# Substitutions in a minibinder against an HTH hxlR-type domain-containing protein

The target is an HTH hxlR-type domain-containing protein.

Target sequence: MPTNTFQYCGLDVALEVLSGKWKPIILYHLFRNDAIRFTELWRSIPKVTKKVLLEQLKQLENDALIIREETPAFPPEVRYRISEKGRAMGPALEALEQWANTHATGAVEKMKGQKRLLIQAGTLPTEAH

Starting minibinder: SDVYDKIEKLVEEDEVLSEFERKAVLSFIEKLKEAKSKAEREKILAEQKLYAEDLLGNAEETAKKYYDLLKKNQ

Computed backbone of the complex, before any changes:
Amino acid sequence: MPTNTFQYCGLDVALEVLSGKWKPIILYHLFRNDAIRFTELWRSIPKVTKKVLLEQLKQLENDALIIREETPAFPPEVRYRISEKGRAMGPALEALEQWANTHATGAVEKMKGQKRLLIQAGTLPTEAH
Amino acid sequence: SDVYDKIEKLVEEDEVLSEFERKAVLSFIEKLKEAKSKAEREKILAEQKLYAEDLLGNAEETAKKYYDLLKKNQ
């Protein structure tokens, strides 16, 4: 007997791909930057440890949402950038954010009161103008 | 210079770093050999440290070991 009433394969996959405390935040930073070094990304996300950030980046890379780039030109660098697949998630993430700002205002205000850096997640490309 | 040659050989034979990472560390050593001043060497070493810090796991530790050896023998 199935233990769940329904399976929504596309929705289940999307939610699993985004599972993890830091994945949406990492993706928002990569939308704002072309390619970013690990240490720069780590410094831009307060309270994440290097170990946790590494684990989240590996999972995002395994899901092909980001690309780890090694540039051979001197000085050599390792950078992360959003993939085309990852960029295609942008509208969905924006819709989720708009839903929360409209329909979950109490939870959003509570999170702002906890002084987290999640306020940066609201700086989407549509505000760059 | 003889120290840099010895460290280059260690890097070339390293089994923890990927081929890309070995070539990157070797490129820092080549720049150090070309440097004309202490200030230039310090700038190159600072870039090497940043590179090592961007690596992951055992590669980070290994690259920092090479940075420490090069800095010590500046």

Nothing here rests on binding measurements; every structure and effect is predicted.

## F28→L

The binder's F28, in helix 2, rests against the target's loop residues F74 and P76. Can leucine do the same job?

Predicted binding is sharply reduced, and the candidate has no reliable docked position. Leucine is hydrophobic too, but probably cannot replace a broad, flat ring against phenylalanine and proline.

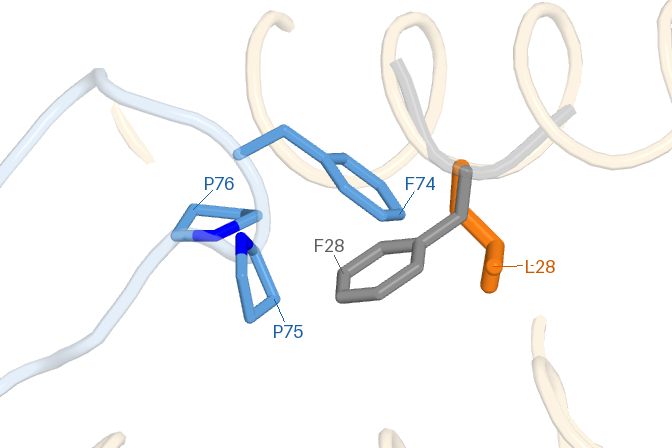
F28→L laid onto the parent's pose near the target's F74, P75 and P76, with the old side chain gray, the new one orange and target residues blue. In every panel, a dashed line is a polar contact in that particular model; only those that persist from model to model count as bonds in the text.

## Y51→F

In helix 3, the binder's Y51 lies against the target's P76. What happens when it loses its hydroxyl?

Predicted binding is improved, and this candidate becomes the parent. F51 keeps the P76 contact. Elsewhere, the binder's F20 gains contact with the target's V78, and the binder's E21 no longer sits near the like-charged target E70. The ring seems to be what matters, and the hydroxyl may have been costly to bury.

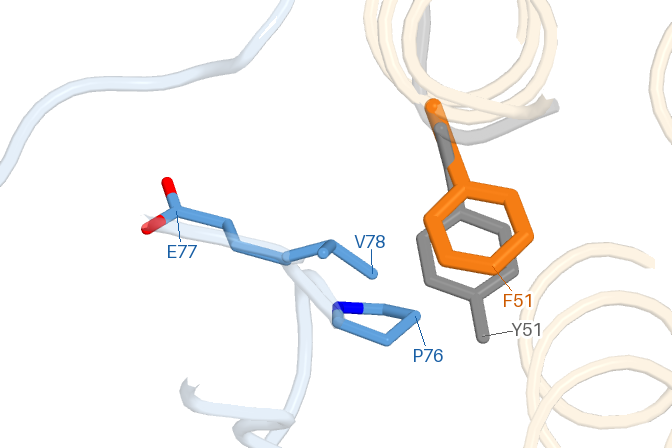
Y51→F beside the target's P76, E77 and V78.

## A24→Q and F51→W

The binder's A24, in helix 2, and F51 both touch the target's P76. How does the design respond when both grow?

Predicted binding is greatly reduced, with no dependable pose. Crowding around the proline is plausible, though neither substitution can be blamed individually.

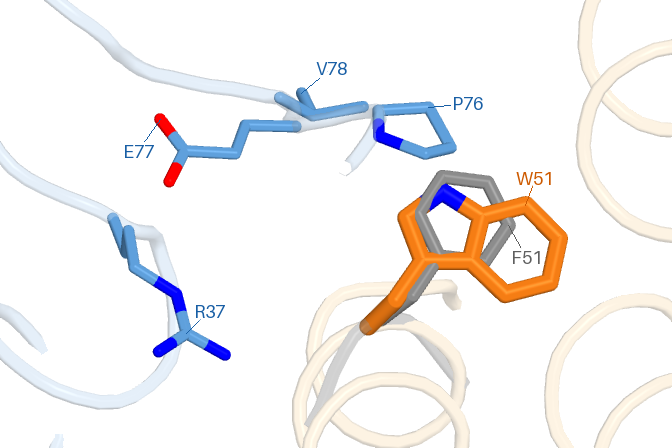
F51→W laid onto the parent's pose near the target's R37, P76, E77 and V78.

## D54→V

The binder's D54, in helix 3, lies against the target's R37 and forms a salt bridge with it, while hydrogen-bonding to target T39, backbone included. Can valine stand in?

The model cannot place this candidate with confidence, and predicted binding is heavily reduced. Valine's side chain offers neither charge nor hydrogen bonds, so it probably leaves these polar target groups without a partner.

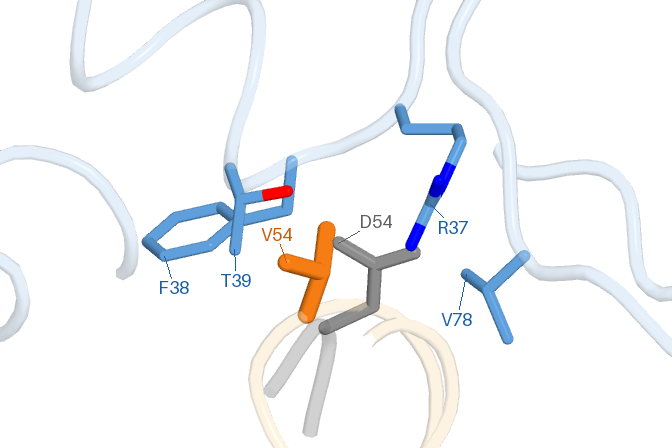
D54→V laid onto the parent's pose near the target's R37, F38, T39 and V78.

## L55→Y and E60→V

The binder's L55, in helix 3, only grazes the target's V78, while its E60, in helix 4, forms a salt bridge with target K50. What comes of a larger ring at one site and a nonpolar group at the other?

Predicted binding is much reduced, and no credible pose emerges. Valine cannot form the salt bridge and tyrosine may be too bulky, but their effects cannot be separated.

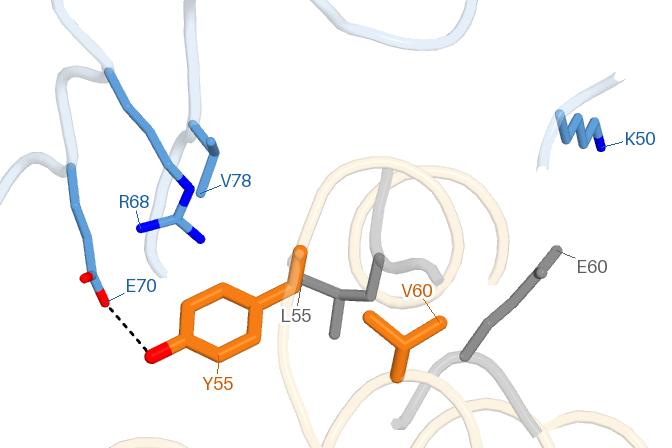
L55→Y and E60→V with the target's K50, R68, E70 and V78.

## S27→V

The binder's S27, in helix 2, just brushes the target's F74 and P76. What would a hydrophobic side chain do here?

Predicted binding is reduced. V27 does make fuller contact with both residues, so the contacts do not explain the loss. One possible cost is that valine, branched close to the backbone, suits helices poorly.

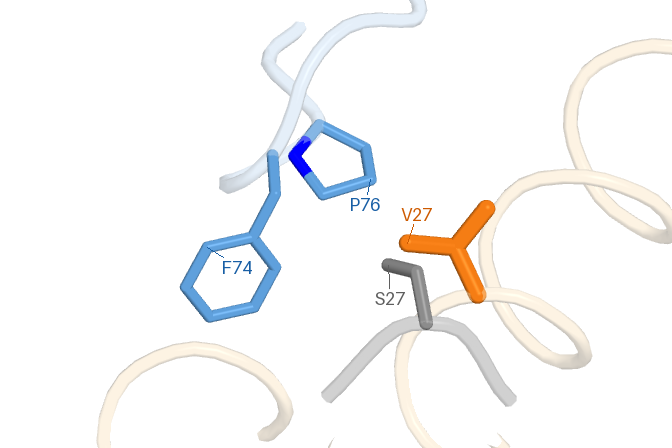
S27→V beside the target's F74 and P76.

## E60→S

Suppose the binder's E60, which pairs with the target's K50, becomes a small, neutral serine. Does the charge matter?

It appears to, as predicted binding is reduced. S60 makes no lasting contact with the target, suggesting that glutamate's reach and charge are useful.

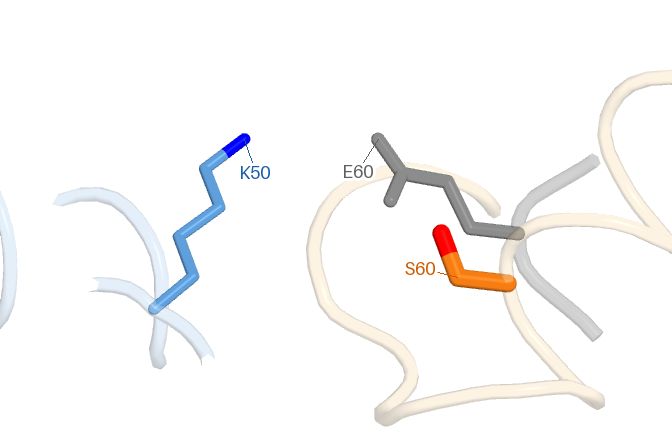
E60→S near the target's K50.

## F28→I

Can isoleucine take over the contacts that the binder's F28 makes with the target's F74 and P76?

Predicted binding is steeply reduced, and the docking is uncertain. Like leucine, isoleucine lacks the aromatic face that this loop seems to need.

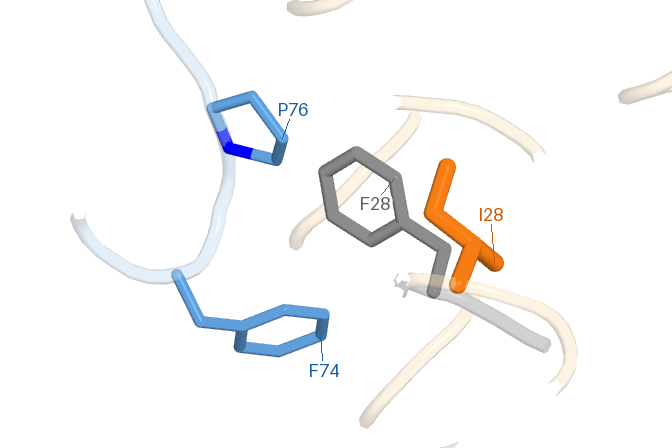
F28→I beside the target's F74 and P76.

## F28→L with F51 present

The binder's F28 still meets the target's F74 and P76, but the parent now carries F51. Does leucine fare differently in this setting?

Once more, predicted binding is sharply reduced and no reliable pose appears. The change at binder position 51 does not seem to compensate for the missing ring.

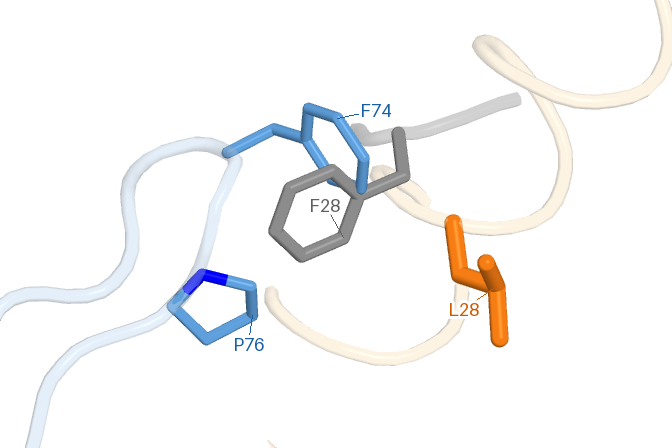
F28→L beside the target's F74 and P76.

## F28→M

Methionine is longer and more flexible than leucine. Can it replace the binder's F28 against the target's F74 and P76?

This candidate also lacks a trustworthy pose, with predicted binding greatly reduced. Three different nonaromatic replacements now suggest that the site needs phenylalanine's shape as well as its hydrophobicity.

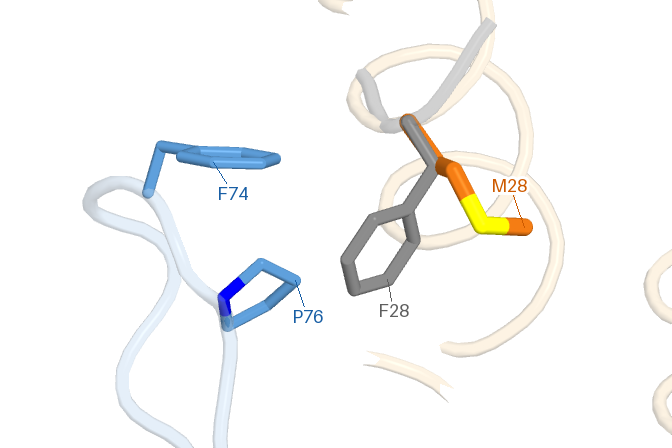
F28→M laid onto the parent's pose near the target's F74 and P76.

## E47→F and L50→R

In binder helix 3, E47 touches the target's P75, while L50 lies against target R37 and makes a backbone hydrogen bond with it. How do a new ring and a new positive charge fare together?

Predicted binding is improved, and both substitutions pass into the parent. F47 contacts the target's F74 as well as P75. R50 stays against R37 despite their like charges, though the hydrogen bond is gone. The binder's E21 gains a salt bridge with target R68, while its F20 loses target V78.

Better coverage of the nonpolar loop may account for the gain, but neither substitution is tested alone.

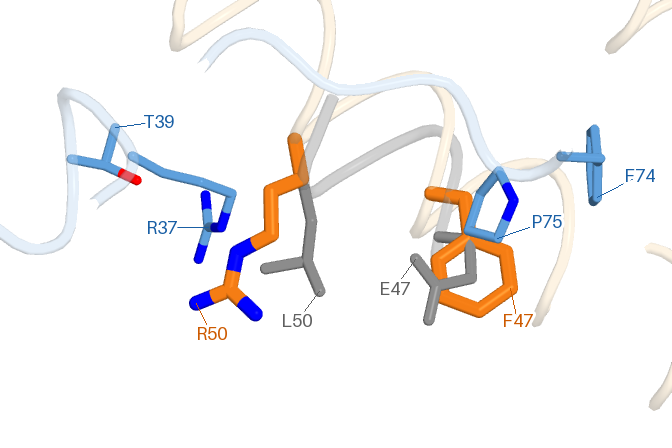
L50→R and E47→F with the target's R37, T39, F74 and P75.

## D54→N

Asparagine has nearly aspartate's shape, without its charge. Is that enough at the binder's D54, which bridges to the target's R37 and hydrogen-bonds to T39?

Predicted binding is reduced. N54 keeps the T39 hydrogen bonds and adds one to the backbone of target F38, and the binder's L55 settles against target V78. The salt bridge is lost, however. Together with the valine result, this suggests that hydrogen bonds preserve the pose while the charge adds predicted strength.

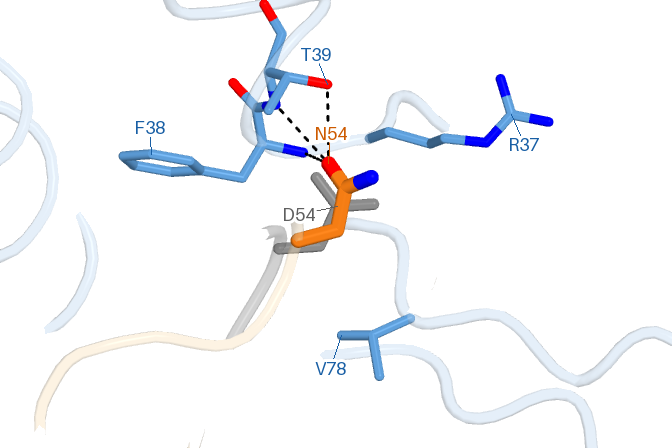
D54→N with the target's R37, F38, T39 and V78.

## A24→V and S27→T

The binder's A24 sits on the target's P76, and its S27 lightly touches target F74 and P76. What if both become slightly larger, branched residues?

The result is a large reduction in predicted binding. V24 still meets P76, while T27 only skims F74. Such modest contact changes explain little. Crowding or a less stable helix 2 could be responsible, through either substitution.

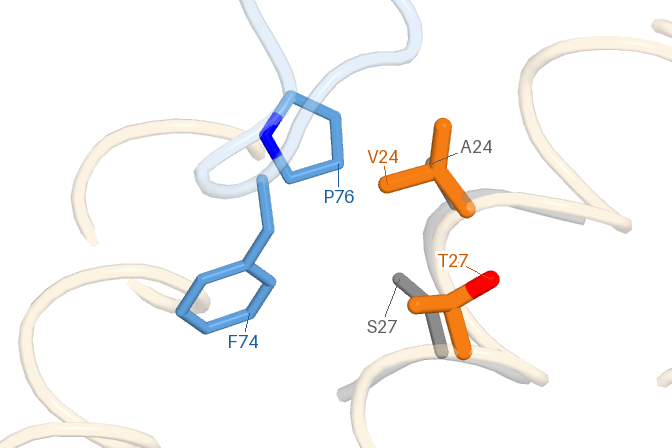
A24→V and S27→T beside the target's F74 and P76.

## I44→V

The binder's I44, in helix 3, makes only glancing contact with the target's F74. Does removing one carbon matter?

Predicted binding is essentially unchanged, so the parent keeps I44. V44 rests more fully against F74, yet the site seems to accept either hydrophobic residue.

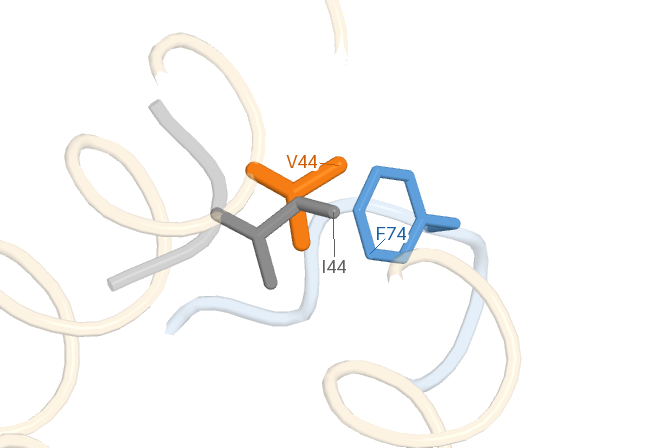
I44→V beside the target's F74.

## R50→F

The binder's R50 lies against the target's R37, placing two positive charges close together. What happens with a neutral ring instead?

Predicted binding is severely reduced, and the model finds no convincing pose. Since both leucine and arginine are accommodated, the rigid ring may simply fit badly on this polar surface.

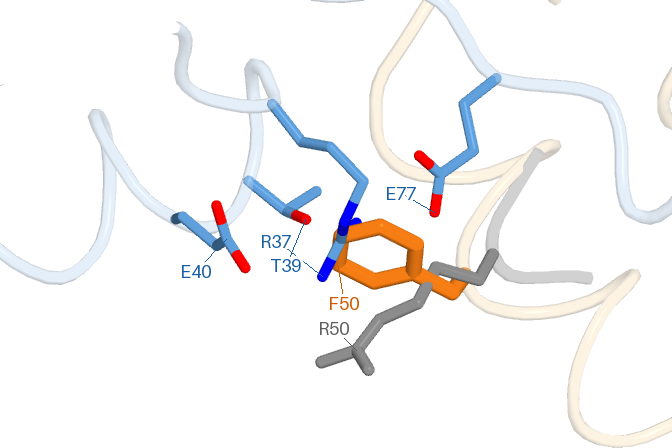
R50→F laid onto the parent's pose near the target's R37, T39, E40 and E77.

## A24→R

The binder's A24 presents just a methyl group to the target's P76. How does a long, charged arginine behave there?

Predicted binding is drastically reduced, leaving no dependable pose. Helix 2 probably lies too close to the loop to admit it, which would also fit the candidates carrying glutamine or valine here.

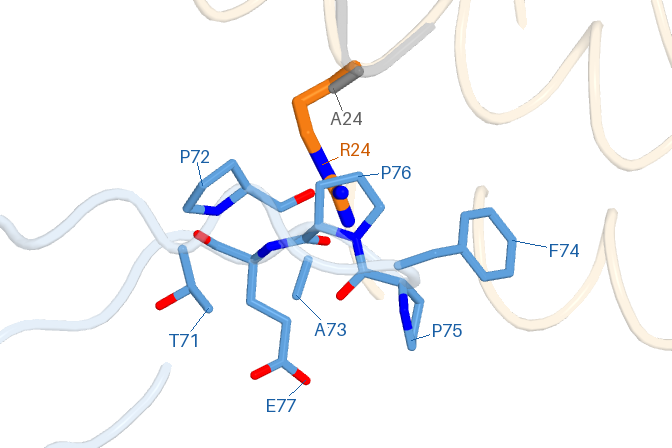
A24→R laid onto the parent's pose near the target's T71, P72, A73, F74, P75, P76 and E77.

## L56→G

The binder's L56, in the loop after helix 3, leans on the target's L54. What follows from removing its side chain?

Predicted binding is improved, making this candidate the parent. G56 only brushes the target's F38 and L54, so contacts do not explain the gain. Glycine may let the loop turn more easily at the end of the helix.

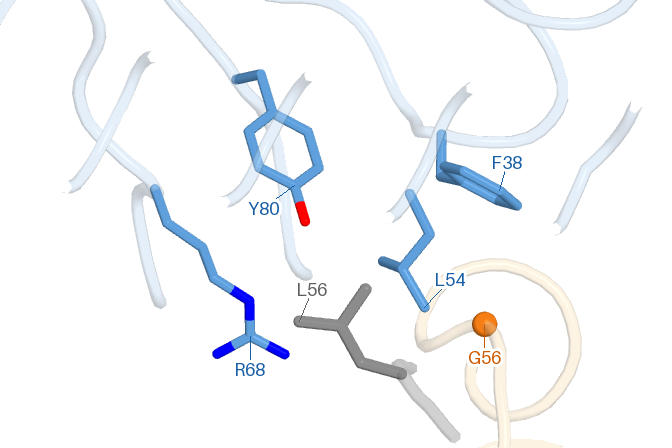
L56→G with the target's F38, L54, R68 and Y80.

## A24→S

Serine adds a hydroxyl to the binder's A24, which touches the target's P76. Does the site notice?

Predicted binding is about the same, and the parent retains A24. S24 still meets P76, although the binder's F47 loses contact with target F74. Small size seems to matter more here than polarity.

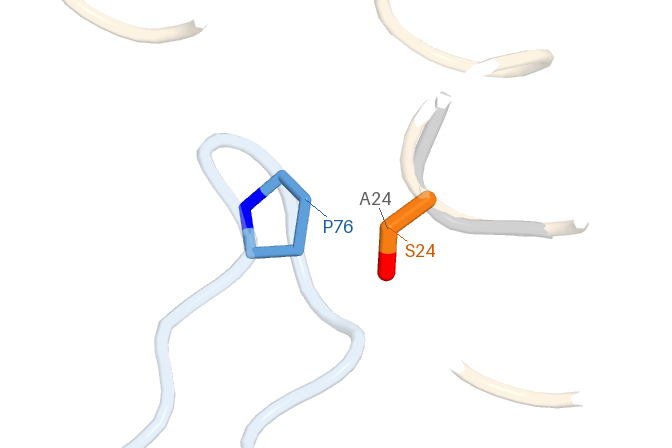
A24→S beside the target's P76.

## The resulting design

The best design carries E47→F, L50→R, Y51→F and L56→G. Its predicted binding is greatly improved over the start, and its interface is modelled with confidence.

Final sequence: SDVYDKIEKLVEEDEVLSEFERKAVLSFIEKLKEAKSKAEREKILAFQKRFAEDLGGNAEETAKKYYDLLKKNQ

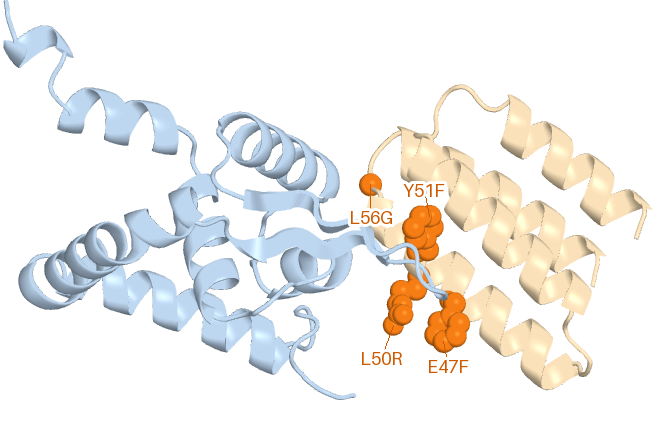
The final complex, with the target pale blue, the binder pale orange and side chains that differ from the start as orange spheres.

## What this target wants from a binder

The predictions favor aromatic rings around the target's F74–P75–P76 loop. The binder's F28 covers F74 and P76, its F47 covers F74 and P75, and its F51 covers P76 and E77. Binder K31 and I44 also meet F74, with valine equally acceptable at 44, and binder F20 rests on the target's E70, T71 and P72. Where helix 2 approaches the loop, small residues are favored: alanine or serine at binder position 24, and serine at 27.

At the polar patch, the predictions favor the binder's D54, pairing with target R37 and hydrogen-bonding to T39. In the final model, binder R50 forms a salt bridge with target E77, and binder E21 forms one with target R68. Glutamate is preferred to serine at binder position 60, although its bridge to target K50 is not among the final model's contacts. Glycine is preferred to leucine at binder position 56.

The predictions argue against losing the ring at binder position 28, adding bulk at 24, placing valine at 27 or phenylalanine at 50, and removing the negative charge at 54 or 60.